The target is a bacterial acylphosphatase.

Target sequence: MEKVLYKIVVKGKVQGVWFRKYTFNEATRLGIKGFVKNEINNTVYIEAEGTLTTLNEFVKWLHKGSPLSKVSLVTFEMDKLKYYKNFEIYS

Starting nanobody binder, numbered sequentially along the chain: QVQLQESGGGLVQAGSSLRLACAATGSILRIINMGWYRQAPGKQRGMVAIIYSDDVLSYADSVKGRFTISRDNAKNTVYLQMNSLKPEDTATYYCHAHIIIREGGRPRVGSYWGQGTQVTVSS

All structures and changes in binding described here are computed predictions, and none is confirmed by measurement.

The first trial puts P107Y on the binder, and predicted affinity roughly matches that of the starting design. Pro107, in the CDR3 loop, only grazes target Met78, as does the larger tyrosine. Binder Val109 gains a backbone hydrogen bond with Met78, without evident benefit. The starting design remains the template, the best design so far, on which each trial builds.

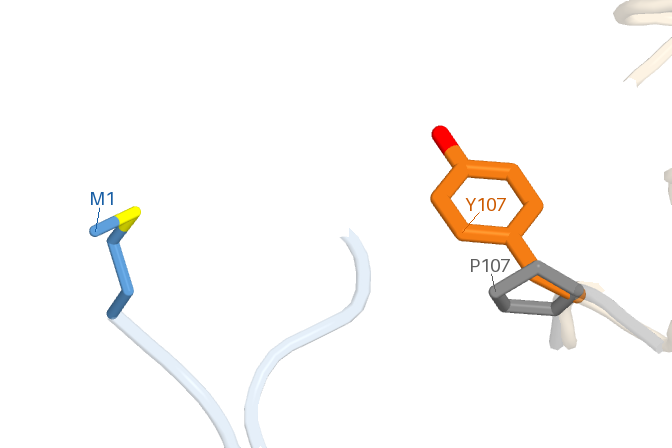
P107Y is shown with target Met1, with the old side chain in gray, the new one in orange and the target in blue. These views use one predicted model apiece and draw its polar contacts as dashes; only those that persist from model to model count as bonds in the text.

The bottom line on I32V is poorer predicted binding. Ile32, in CDR1, rests against the ring of target Phe76. Valine is also branched and hydrophobic, but has one carbon fewer and may not reach as well. The variant cannot be placed reliably on the target, so this remains an inference. Ile32 stays.

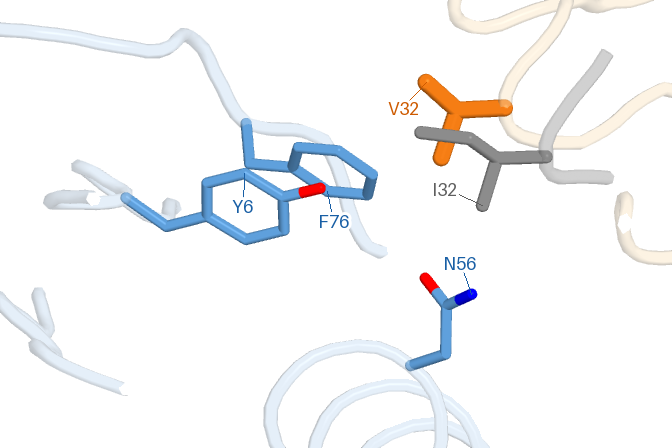
I32V is shown with target Tyr6, Asn56 and Phe76.

If the binder receives Y52S and H98R, it is predicted to bind far less strongly. In CDR2, Tyr52 lies against target Lys60 and hydrogen-bonds to His63. In CDR3, His98 packs against target Phe76 and hydrogen-bonds to its backbone. Replacing both rings plausibly disturbs two anchors, but no dependable complex emerges, and the two effects cannot be separated. Neither substitution is kept.

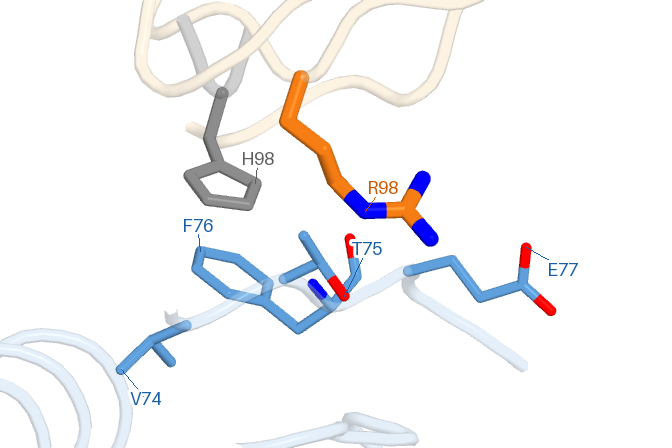
H98R is shown with target Val74, Thr75, Phe76 and Glu77.

Consider S111R. Relative to the template, predicted affinity is sharply lowered. Ser111, in CDR3, lightly touches target Thr75 and Phe76. A long, charged arginine may be hard to accommodate there, although its position is too uncertain to show a clash. The template is unchanged.

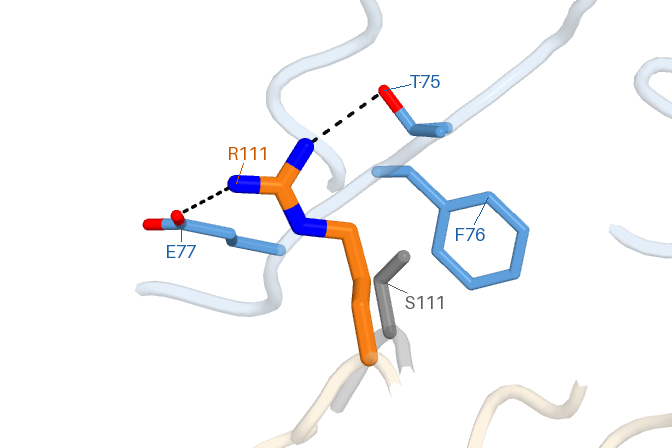
S111R is shown with target Thr75, Phe76 and Glu77.

According to the structural model, Y52W increases binding to the target. Tyrosine's hydrogen bond to target His63 is lost, but tryptophan spreads across Val59, Lys60 and His63 on the target helix. Its broader ring can cover both nonpolar side chains and the hydrocarbon stem of a lysine, which apparently outweighs the lost bond. This variant becomes the template.

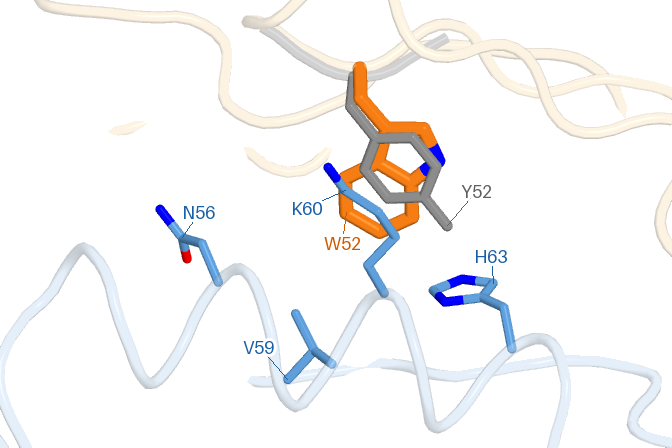
Y52W is shown with target Asn56, Val59, Lys60 and His63.

Together, W52Q and P107V are expected to lower affinity greatly. Glutamine lacks the flat surface that Trp52 lays on the target helix, whereas Pro107 has only a glancing contact with target Met78. Losing the ring is a plausible cause, but the substitutions are not tested apart and the variant has no reliable binding geometry. Both are dropped.

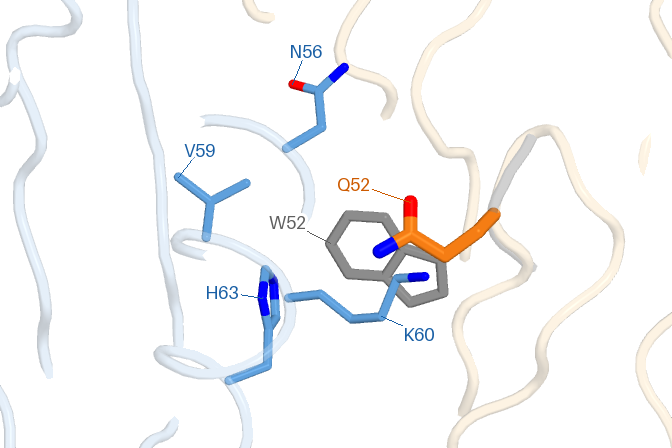
W52Q, laid onto the template's pose, is shown with target Asn56, Val59, Lys60 and His63.

The next variant carries P107V and R108E, and its predicted affinity is decreased relative to the template. Both CDR3 positions skim target Met78 before and after, and binder Ile32 even gains packing against target Asn56. These contacts do not explain the decline. Reversing a charge or freeing the backbone from proline might contribute. The template stands.

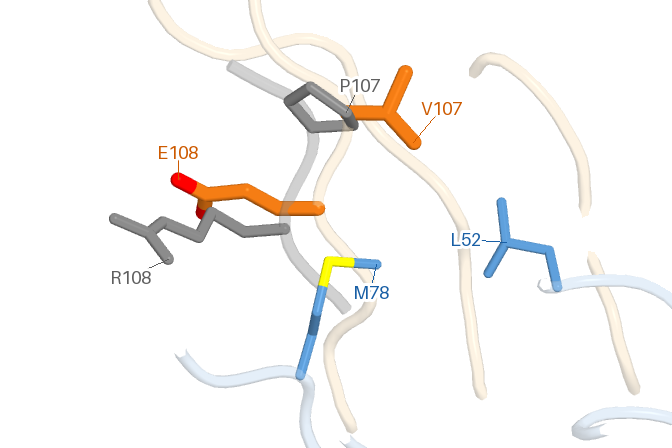
P107V and R108E are shown with target Leu52 and Met78.

For I100P with R108E, the bottom line is much poorer predicted binding. Ile100, in CDR3, has no consistent contact with the target, and Arg108 only brushes target Met78. The variant cannot be positioned with confidence. Proline could distort the loop, and Glu108 again appears in a losing pair, but neither effect is isolated. The pair is discarded.

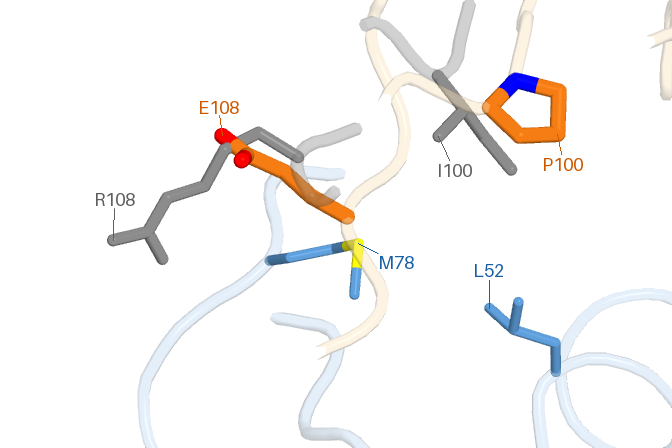
I100P and R108E are shown with target Leu52 and Met78.

If the binder takes R108G and G110R, it is predicted to bind far more strongly. Gly110, in CDR3, makes only slight contact with target Phe76, whereas Arg110 forms a salt bridge with target Glu77. Position 108 stays at the fringe of target Met78. In effect, a positive charge moves along the loop to where it finds an acidic partner. Glycine at 108 may also help the loop settle, so the credit belongs to the pair, and both enter the template.

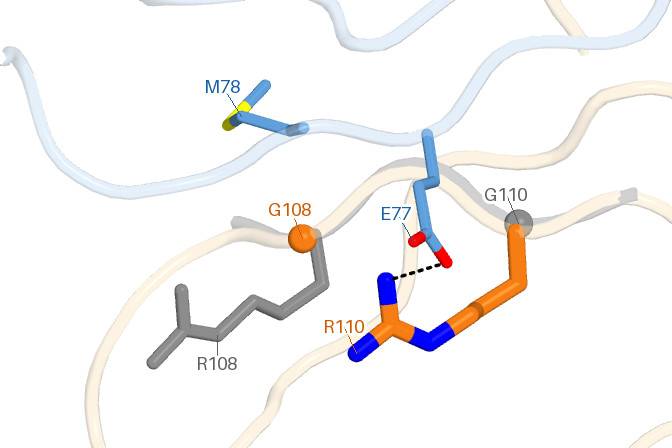
R108G and G110R are shown with target Glu77 and Met78.

Consider I50Y with V109G. Predicted affinity falls far below that of the template. Ile50, in CDR2, sits against target His63. Val109 by now packs against target Tyr6, Phe76, Glu77 and Met78, and shares a backbone hydrogen bond with Met78. Glycine removes that side chain and loosens the backbone, while tyrosine at 50 may crowd the helix. With no trustworthy structure for the variant, either explanation is possible. Neither substitution is retained.

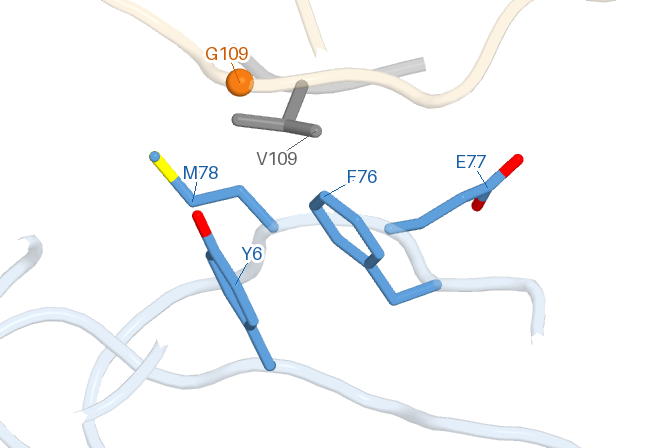
V109G is shown with target Tyr6, Phe76, Glu77 and Met78.

According to the structural model, G108I decreases binding. Isoleucine packs against target Met78, which glycine hardly reaches, so added contact does not guarantee a better design. One possible reason is that the loop prefers backbone angles that are easy for glycine and awkward for a branched residue. The template keeps Gly108.

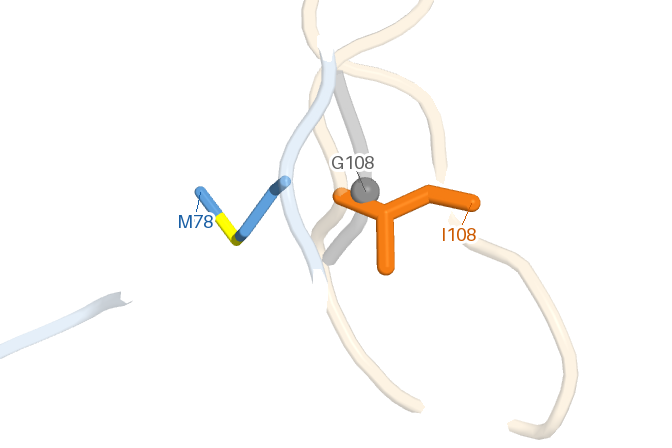
G108I is shown with target Met78.

R30S and S111P in the binder are expected to raise affinity. Position 30, in CDR1, has no stable target contact with either side chain. At 111, light contact shifts from target Thr75 and Phe76 to Phe76 and Glu77, which hardly explains the gain. Proline may stiffen CDR3 in a useful shape beside Val109 and Arg110, though removing the charge at 30 could also matter. Both substitutions join the template.

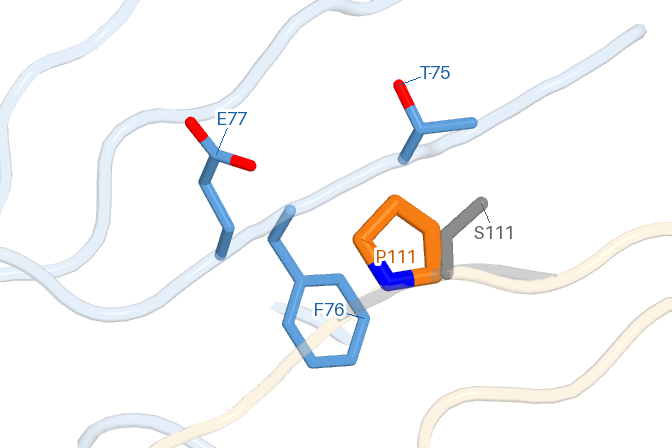
S111P is shown with target Thr75, Phe76 and Glu77.

With H96V and P111Y on the binder, predicted affinity is greatly decreased relative to the template. His96, in CDR3, grazes target Leu73, Val74 and Thr75, while valine makes no lasting contact. Tyr111 gains packing against target Leu73 and Thr75, but binder Met47 and Val109 lose their backbone hydrogen bonds with target Ser72 and Met78, respectively. Val109 also leaves target Tyr6. This suggests that the binder sits less well along the target strand, and the pair is rejected.

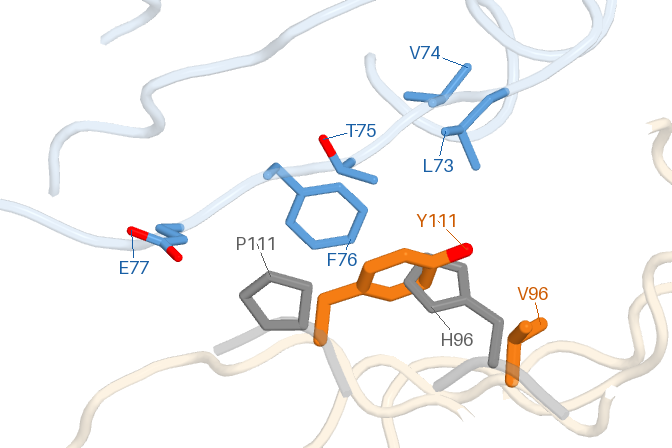
H96V and P111Y are shown with the target strand from Leu73 to Glu77.

The bottom line on G108R with P111S is much poorer predicted binding. Both restore starting residues, and both contact the target only faintly, Arg108 at Met78 and Ser111 at Thr75. The backbone bond between binder Met47 and target Ser72 disappears. Since Arg110 is still present, the result suggests that Gly108, Pro111 or both matter in their own right, perhaps through loop shape. The template keeps both.

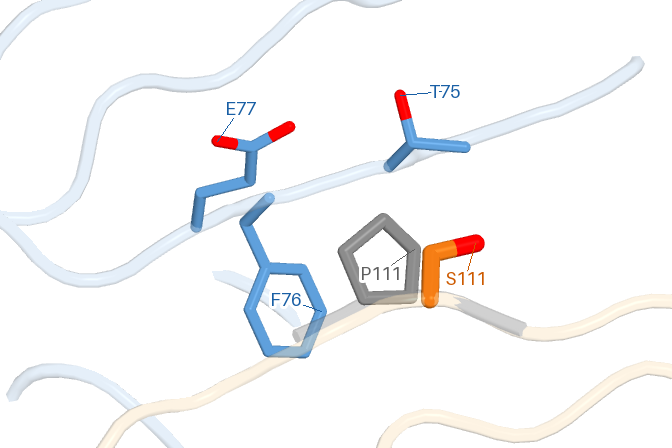
P111S is shown with target Thr75, Phe76 and Glu77.

If H98Y and R110L are introduced, the binder is predicted to bind far less strongly. Tyr98 preserves histidine's packing against target Phe76 and the hydrogen bond to its backbone. Uncharged Leu110, however, loses the salt bridge with target Glu77 and finds no steady partner. Elsewhere, binder Ile32 comes off target Phe76, and binder Val109 loses its Tyr6 contact and its backbone bond with Met78. The missing charge and the larger ring may both contribute. Neither substitution is carried forward.

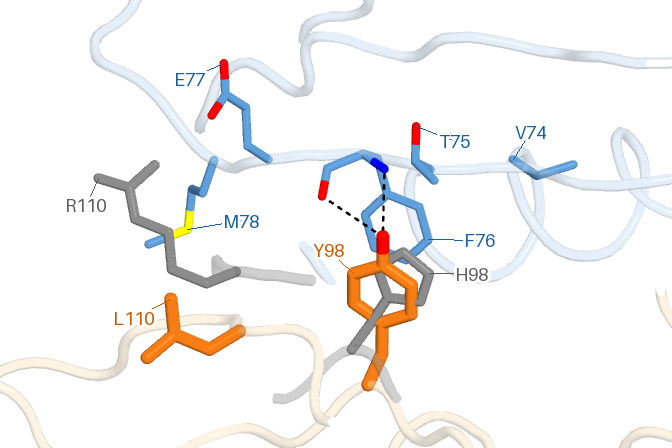
H98Y and R110L are shown with the target strand from Val74 to Met78.

Consider I32N with R110H. Relative to the template, predicted affinity is greatly lowered. Asn32 still lies against target Phe76 and trades packing against Asn56 for a hydrogen bond. His110, shorter than arginine and mostly neutral, merely brushes target Phe76 and Glu77, with no salt bridge. Binder Pro111 gains packing against target Thr75 and Glu77, while binder Val56 loses contact with target Lys60. The new contacts apparently cannot make up for those lost, and the template is unchanged.

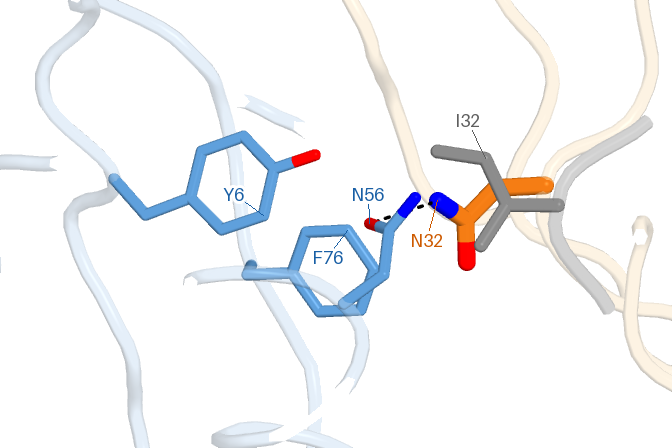
I32N is shown with target Tyr6, Asn56 and Phe76.

According to the structural model, W52E with R110N strongly decreases binding. Glu52 still packs against target Lys60 but gives up Val59 and His63, and binder Val56 no longer rests on Lys60. Asn110 only skims target Phe76 and Glu77 and cannot form a salt bridge. The pair probably weakens the hold on both helix and strand, and placing an acid beside the lysine does not rescue it. Both substitutions are dropped.

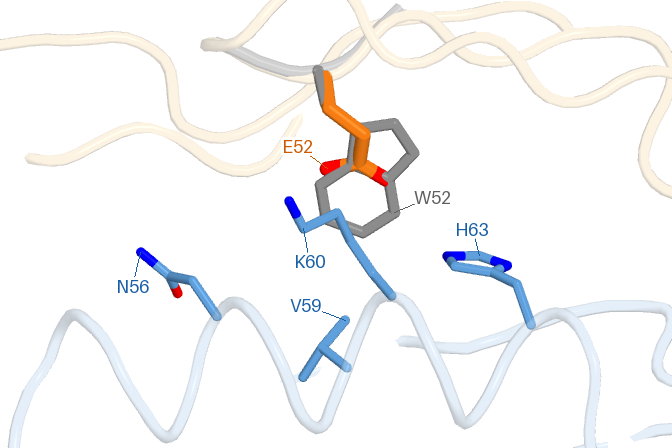
W52E is shown with target Asn56, Val59, Lys60 and His63.

The best design overall carries R30S, Y52W, R108G, G110R and S111P. It is predicted to bind far better than the starting design, and its interface is modelled with confidence.

Final sequence: QVQLQESGGGLVQAGSSLRLACAATGSILSIINMGWYRQAPGKQRGMVAIIWSDDVLSYADSVKGRFTISRDNAKNTVYLQMNSLKPEDTATYYCHAHIIIREGGRPGVRPYWGQGTQVTVSS

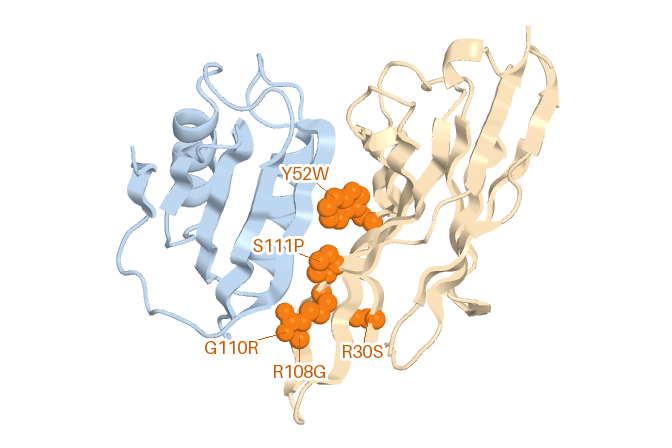
The final complex is shown with the target in pale blue, the binder in pale orange and the side chains that differ from the start as orange spheres.

The predictions favor a binder that engages both a helix and a strand of this target. On the helix, they favor a broad aromatic side chain at binder position 52, with tryptophan covering target Val59, Lys60 and His63. Binder Ile50 and Val56 add hydrophobic packing, and Asp54 forms a salt bridge with target Lys60, although it also lies near the like-charged Glu57.

Along the strand, the favored binder surrounds target Phe76 with hydrophobic Ile32 and Val109 and the hydrogen-bonding ring of His98, and offers a long, positive Arg110 to target Glu77. Framework residues Tyr37 and Trp113 cover target Leu73, while backbone bonds from binder Met47 and Val109 secure target Ser72 and Met78. Glycine at 108 and proline at 111 appear to suit CDR3 despite making little contact, though the evidence for proline comes only from paired substitutions.

The predictions argue against shortening binder Ile32 and against bulky residues at 108 or 111. Paired trials also warn against replacing the ring at 52 with a smaller polar group, stripping the side chain from 109 or removing the charge at 110. Extra contact appears worthwhile only when it preserves the loop shape and the interactions already in place.